The target is a TetR family transcriptional regulator, possibly a single domain of it. Its site is a mostly helical surface, with hydrophobic side chains and an exposed loop bordered by charged residues.

Target sequence: MTSIRHNDGVLDAARDCVLAYGVRRTTLTDVARRAGVSRMTIYRRWPDVRTLVADLMTREWVRVVAGLDLSDPVRAVVAGVRGLREHPLWRKIVEADPELLVPYLLDRRGASHDAILEVLEPAVGDPARARAVLLVAQSFLLSAPTMLDPVTMDELDAELTALLEAYLGQLAERRQTLP

Starting minibinder, 70 residues: HSPESIRRLVEEMAEHIDNPDVVARLEEMARRGSSAEEIKAAATEAFERGEITPREAARALRVYYKFKAQ

Co-folded model of the target and the binder:
């Protein structure tokens, strides 16, 4: 029987458009043309480019998370930060459209954050821990490049490891001291 | 992990997956005695092929990590 694909072809076309022009210069018409589908096909699911790009970023972040082993959550989170830092789409958005990140820093959680939190919560034990871990990881992802020289990125990743180990280790110790 | 616990893992994952071919594949794996790790890998592969959505994949991973935490 025909395999059902949940919009991967449209998201691939969107990725290609964003990598070529940035988000600001990408239109639903361009994505439809590149994907070989009608604009109406796209519009039914994504009323604007920002919604489409949000779903694209969610797919890409979930791909990174799916490739991690969250049984060791510290190592996994640090690997995820390193992987996203080098991700071509992430690099393009930071370079060409950094203003798109501001609402998710100041105003609201995005679908990508929700998806990541769903996976992190059972891995680190509870919703508050997952949010703390995500906040720290996001801070390093966004801002570690501004802290370079004389400190290297590898040294900052080691500090992230140390911070997360201390945080999650300390919480494990508190649980073990219960009567 | 017992075969019954693996079947419950797949049953819970299946609640979040619309694609019947993927669900059938995971259920067959449980019947054949696949490990929880093999089930997770199959769900991840289905996601990489575009057979389930990113949200479905995240929820399947959530179910897996809840299972591992038990």

All structures here are modelled, so every binding effect is a prediction rather than a measurement.

The starting binder, the first template, engages through helices 3 and 4. Its F47 and P54 lie against target R59 and V62, while its A58, L61 and Y65 cover target A66, L70, A115, V119 and P122. Binder R55, R59 and R62 face the acidic target residues E118 and E121.

Round 1. Predicted binding strength for the E51→Q + R59→D variant is far lower than for the template. Binder E51 only grazes target S3, whereas binder R59 forms a salt bridge with target E118. The variant cannot be placed reliably, perhaps because aspartate turns that attraction into repulsion.

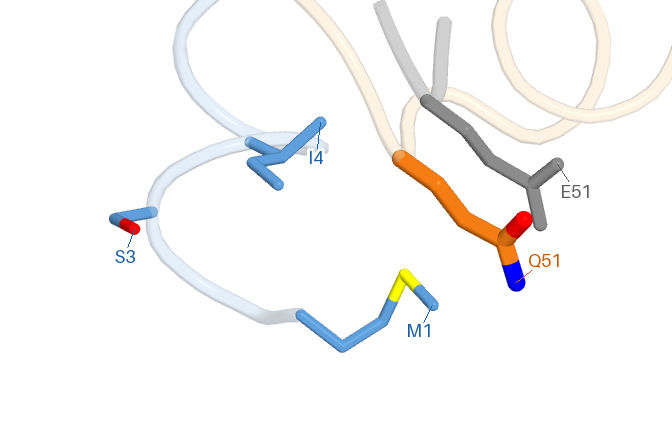
E51→Q near target M1, S3 and I4, with the old side chain gray, the new one orange and target residues blue. Dashes in these pictures mark polar contacts in a single prediction; some don't hold up in repeat predictions, and the text doesn't count them.

Round 2. Following E48→P + E51→W + L61→I, computed affinity decreases sharply from the template's, and no dependable pose emerges. In the template, E48 pairs with target R63, and L61 rests on target A66 and V119. Proline removes the charge and may distort helix 3, while branched isoleucine or bulky tryptophan could also fit poorly.

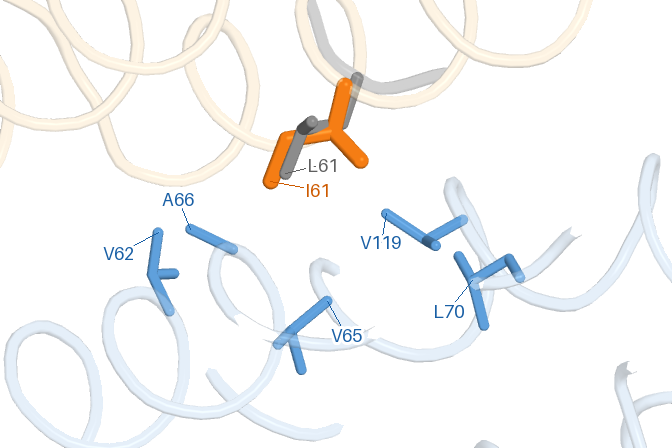
L61→I among target V62, A66, L70 and V119.

Round 3. N19→L + A58→S yields a looser predicted binder than the template. Binder position 19 goes from no steady contact to brushing target R5. Serine keeps alanine's contact with target A115, so lost contacts do not explain the decline; burying a hydroxyl in nonpolar surroundings might.

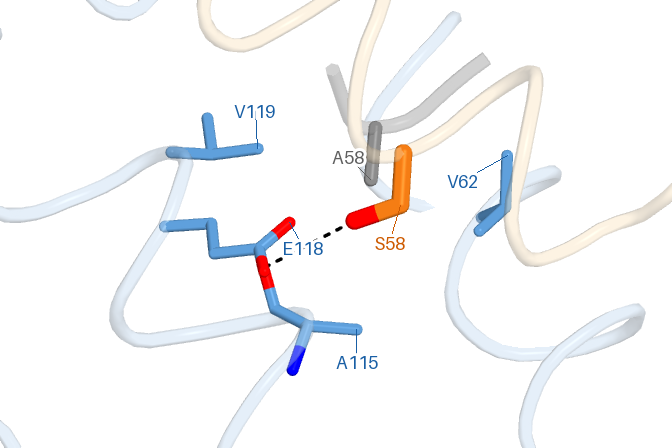
A58→S beside target V62, A115, E118 and V119.

Round 4. The I52→A + R59→P variant is expected to bind much less strongly than the template, and its placement is uncertain. Binder I52 has no lasting target contact to lose. Proline, however, gives up the salt bridge to target E118 and probably disturbs helix 4.

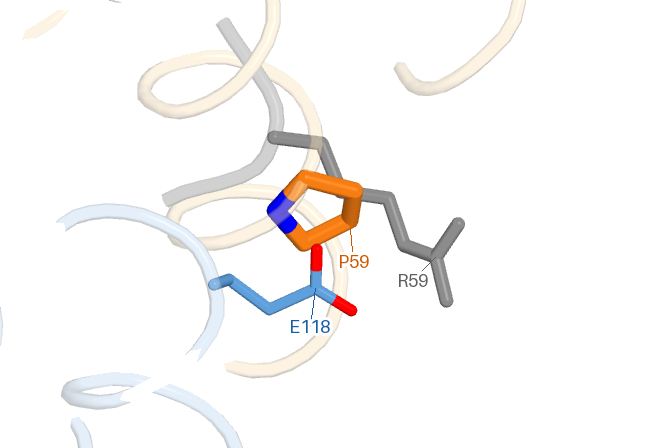
R59→P opposite target E118.

Round 5. The takeaway for K40→L + R59→E + Y65→L: modelled binding deteriorates badly, with no trustworthy pose. The template's K40 merely skims target A66 and L68, but its Y65 lies against target L70, V119 and P122 and hydrogen-bonds to the L70 backbone. Leucine cannot make that bond, and glutamate may repel target E118.

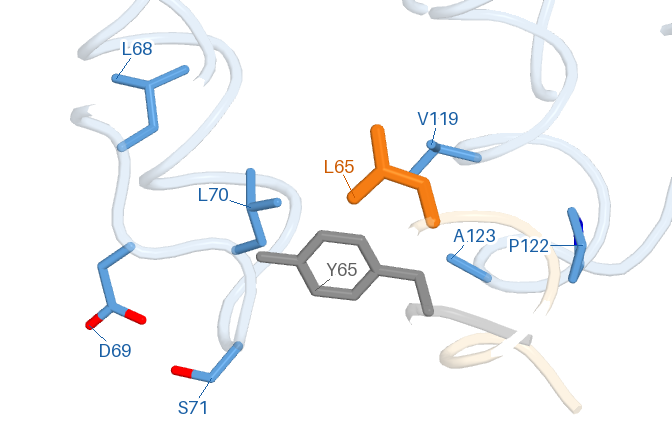
Y65→L with target L68, L70, V119 and P122.

Round 6. For N19→Q + R49→M + E56→N, predicted binding strength is far lower than for the template. Of these binder residues only R49 makes a steady contact, a backbone hydrogen bond with target R5. With no reliable variant pose, the contacts leave the loss unexplained.

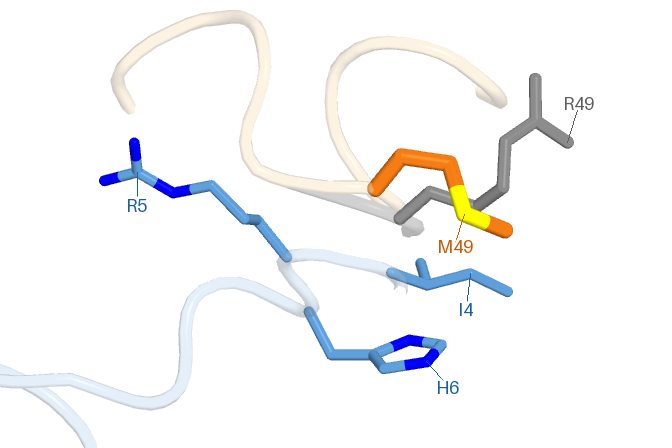
R49→M near target I4, R5 and H6.

Round 7. After N19→M + F47→Y + G50→I, computed affinity decreases steeply, and the binder finds no convincing position. The template's F47 nestles against target R59, V62 and R63, and its G50 lightly meets target R5 and D8. An added hydroxyl could crowd the first site, and isoleucine could strain the binder's loop.

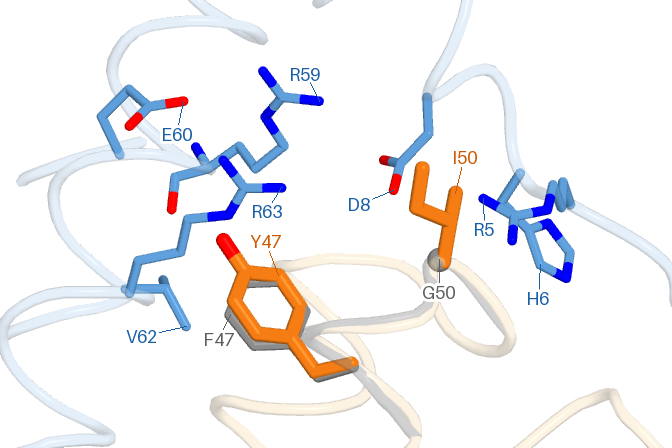
F47→Y + G50→I laid onto the template's pose, with target R5, D8, R59, V62 and R63.

Round 8. K40→R + E48→N + A69→R yields a tighter predicted binder than the template. Where binder A69 hardly reaches target P122, the longer arginine lies against it and hydrogen-bonds to its backbone. Binder position 48 trades its salt bridge with target R63 for a backbone hydrogen bond. Binder R40 only grazes target A66, but the unchanged binder T44 now settles on it. No single replacement can be credited, and all three enter the template.

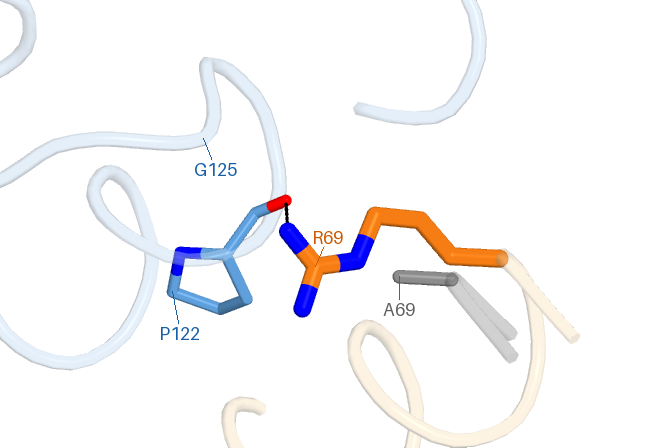
A69→R beside target P122 and G125.

Round 9. The G50→A + R55→Q variant is predicted to bind more strongly than the template. Glycine only skirts target I4, R5 and D8, whereas alanine sits against I4 and D8, suggesting that a methyl group fills a small gap. Binder R55 has already lost its steady pairing with target E118, and glutamine just brushes target T58. Either replacement may help, and both are carried forward.

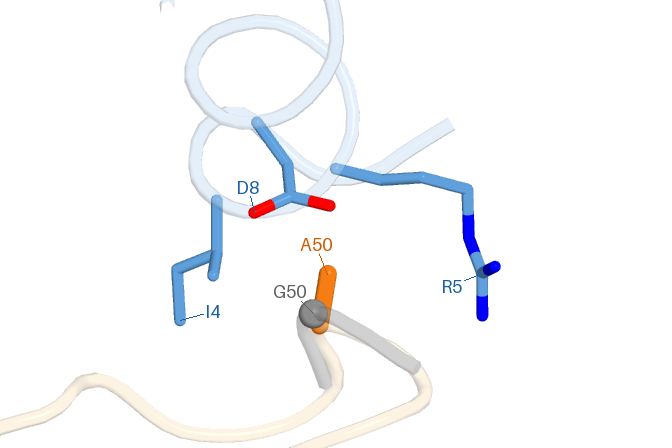
G50→A with target I4, R5 and D8.

Round 10. The takeaway for R40→M + A58→I: computed binding deteriorates greatly against the new template. Methionine loses a faint contact with target A66. Isoleucine extends alanine's contact with target A115 to V62, E118 and V119, and binder Y65 and R69 gain target A123 and G125, respectively. These added contacts do not account for the loss, though isoleucine may be too bulky for close seating.

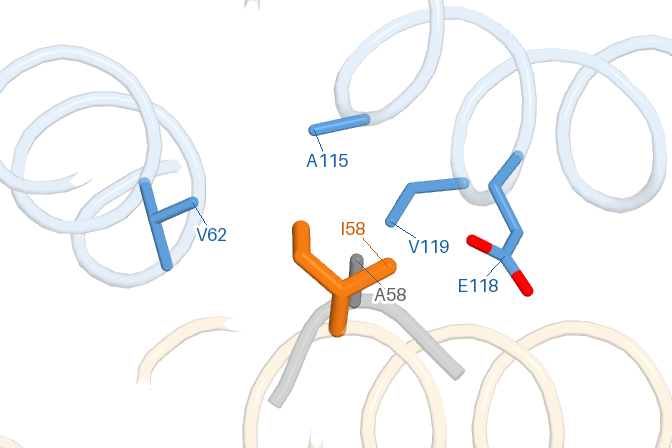
A58→I among target V62, A115, E118 and V119.

Round 11. Modelled binding strength for F47→V + Y65→W is far below the template's, with no dependable pose. Valine probably cannot cover target R59, V62 and R63 as the phenyl ring does. Tryptophan is larger than tyrosine and lacks its hydroxyl, putting at risk the template's hydrogen bonds to the backbone of target L68 and L70.

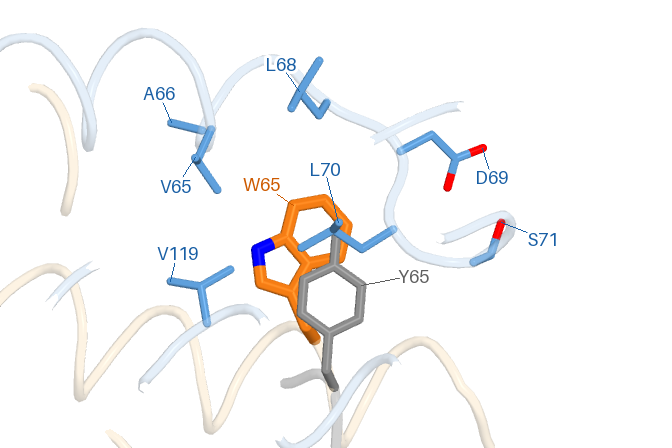
Y65→W near target A66, L68, L70 and V119.

Round 12. Following E11→A + R59→K, predicted affinity is maintained at about the template's level. Binder position 11 makes no steady contact either way. Lysine forms a salt bridge with target E118, which the template's arginine now scarcely meets. Keeping the positive charge seems tolerated, but the template stays unchanged.

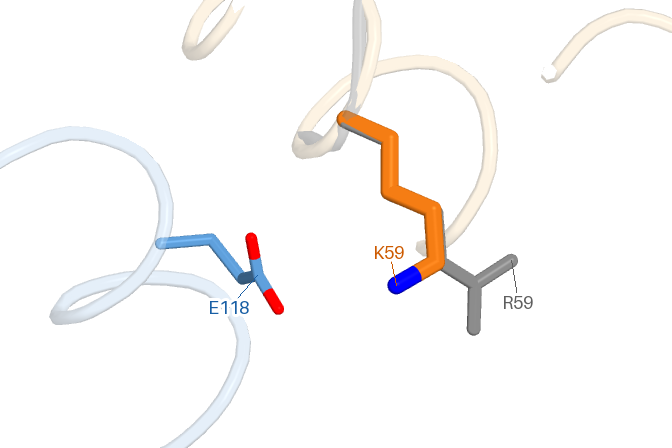
R59→K opposite target E118.

Round 13. E56→I + Y65→S yields a far looser predicted binder than the template, with uncertain placement. Binder E56 only brushes target I4. Serine retains a hydroxyl, but is probably too short to reach the backbone of target L68 and L70 or to cover target V119 and P122.

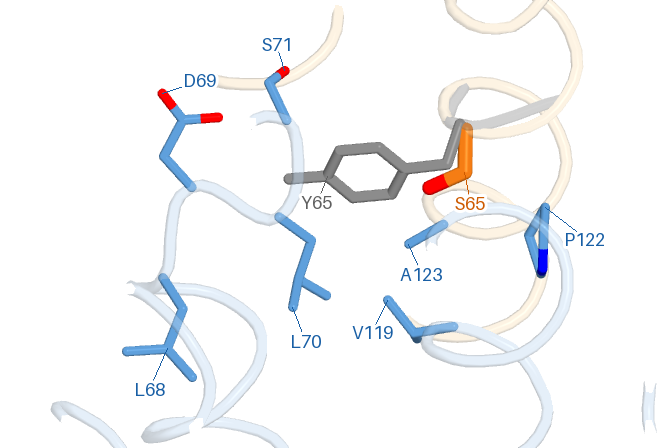
Y65→S laid onto the template's pose, with target L68, L70, V119 and P122.

Round 14. The A50→K + Y65→I variant is expected to bind much less strongly than the template, and gives no reliable pose. Lysine may be too long for alanine's place against target I4 and D8, despite the complementary charge. Isoleucine is hydrophobic but offers neither tyrosine's ring nor its hydrogen bonding to the target loop.

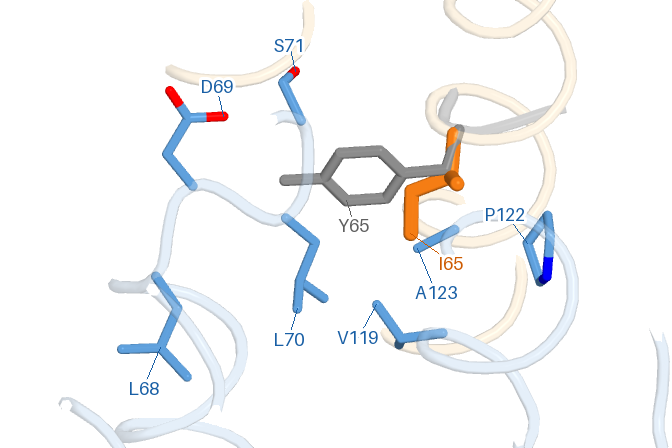
Y65→I laid onto the template's pose, with target L68, L70, V119 and P122.

Round 15. The takeaway for I52→Y + R62→D: predicted binding deteriorates severely, leaving no credible pose. The template's I52 just reaches target I4, while its R62 forms salt bridges with target E118 and E121, hydrogen-bonds to the E118 backbone and leans on target P122. A short, negative aspartate would likely undo this network.

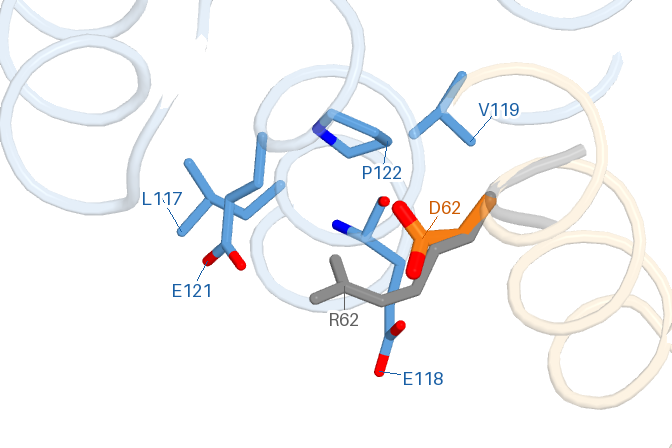
R62→D laid onto the template's pose, with target E118, E121 and P122.

The best design is the round 9 template, carrying K40→R + E48→N + G50→A + R55→Q + A69→R. It is predicted to bind far better than the start, with a confidently modelled interface.

Final sequence: HSPESIRRLVEEMAEHIDNPDVVARLEEMARRGSSAEEIRAAATEAFNRAEITPQEAARALRVYYKFKRQ

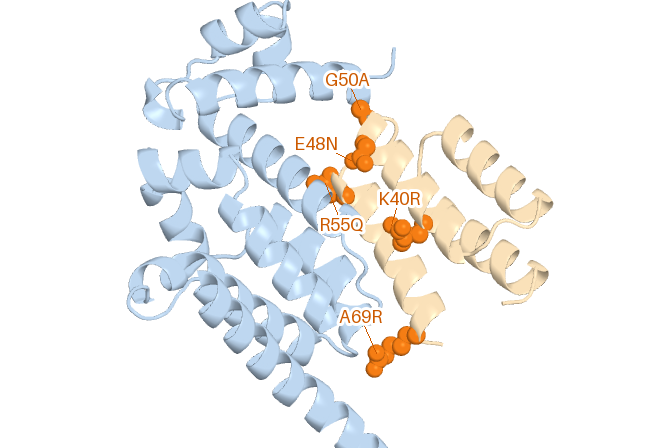
The final complex, target pale blue and binder pale orange, with side chains that differ from the start as orange spheres.

The predictions favor a nonpolar binder face: F47 and P54 over target V62, T44 and L61 on target A66, and a small alanine at 58 against target A115. They favor tyrosine at binder 65, combining ring packing with hydrogen bonds to the target loop, and arginine at binder 62 facing target E118 and E121. At the binder's edges, alanine suits position 50 and arginine or lysine suits 59. Binder R69 is less certain, since it ends up near the like charge of target R175.

Because replacements always come in groups, these preferences are inferences. On the binder, the predictions argue against acids at 59 or 62, proline at helical positions 48 or 59, bulky residues at 50, polar or larger ones at 58, and giving up F47 or Y65.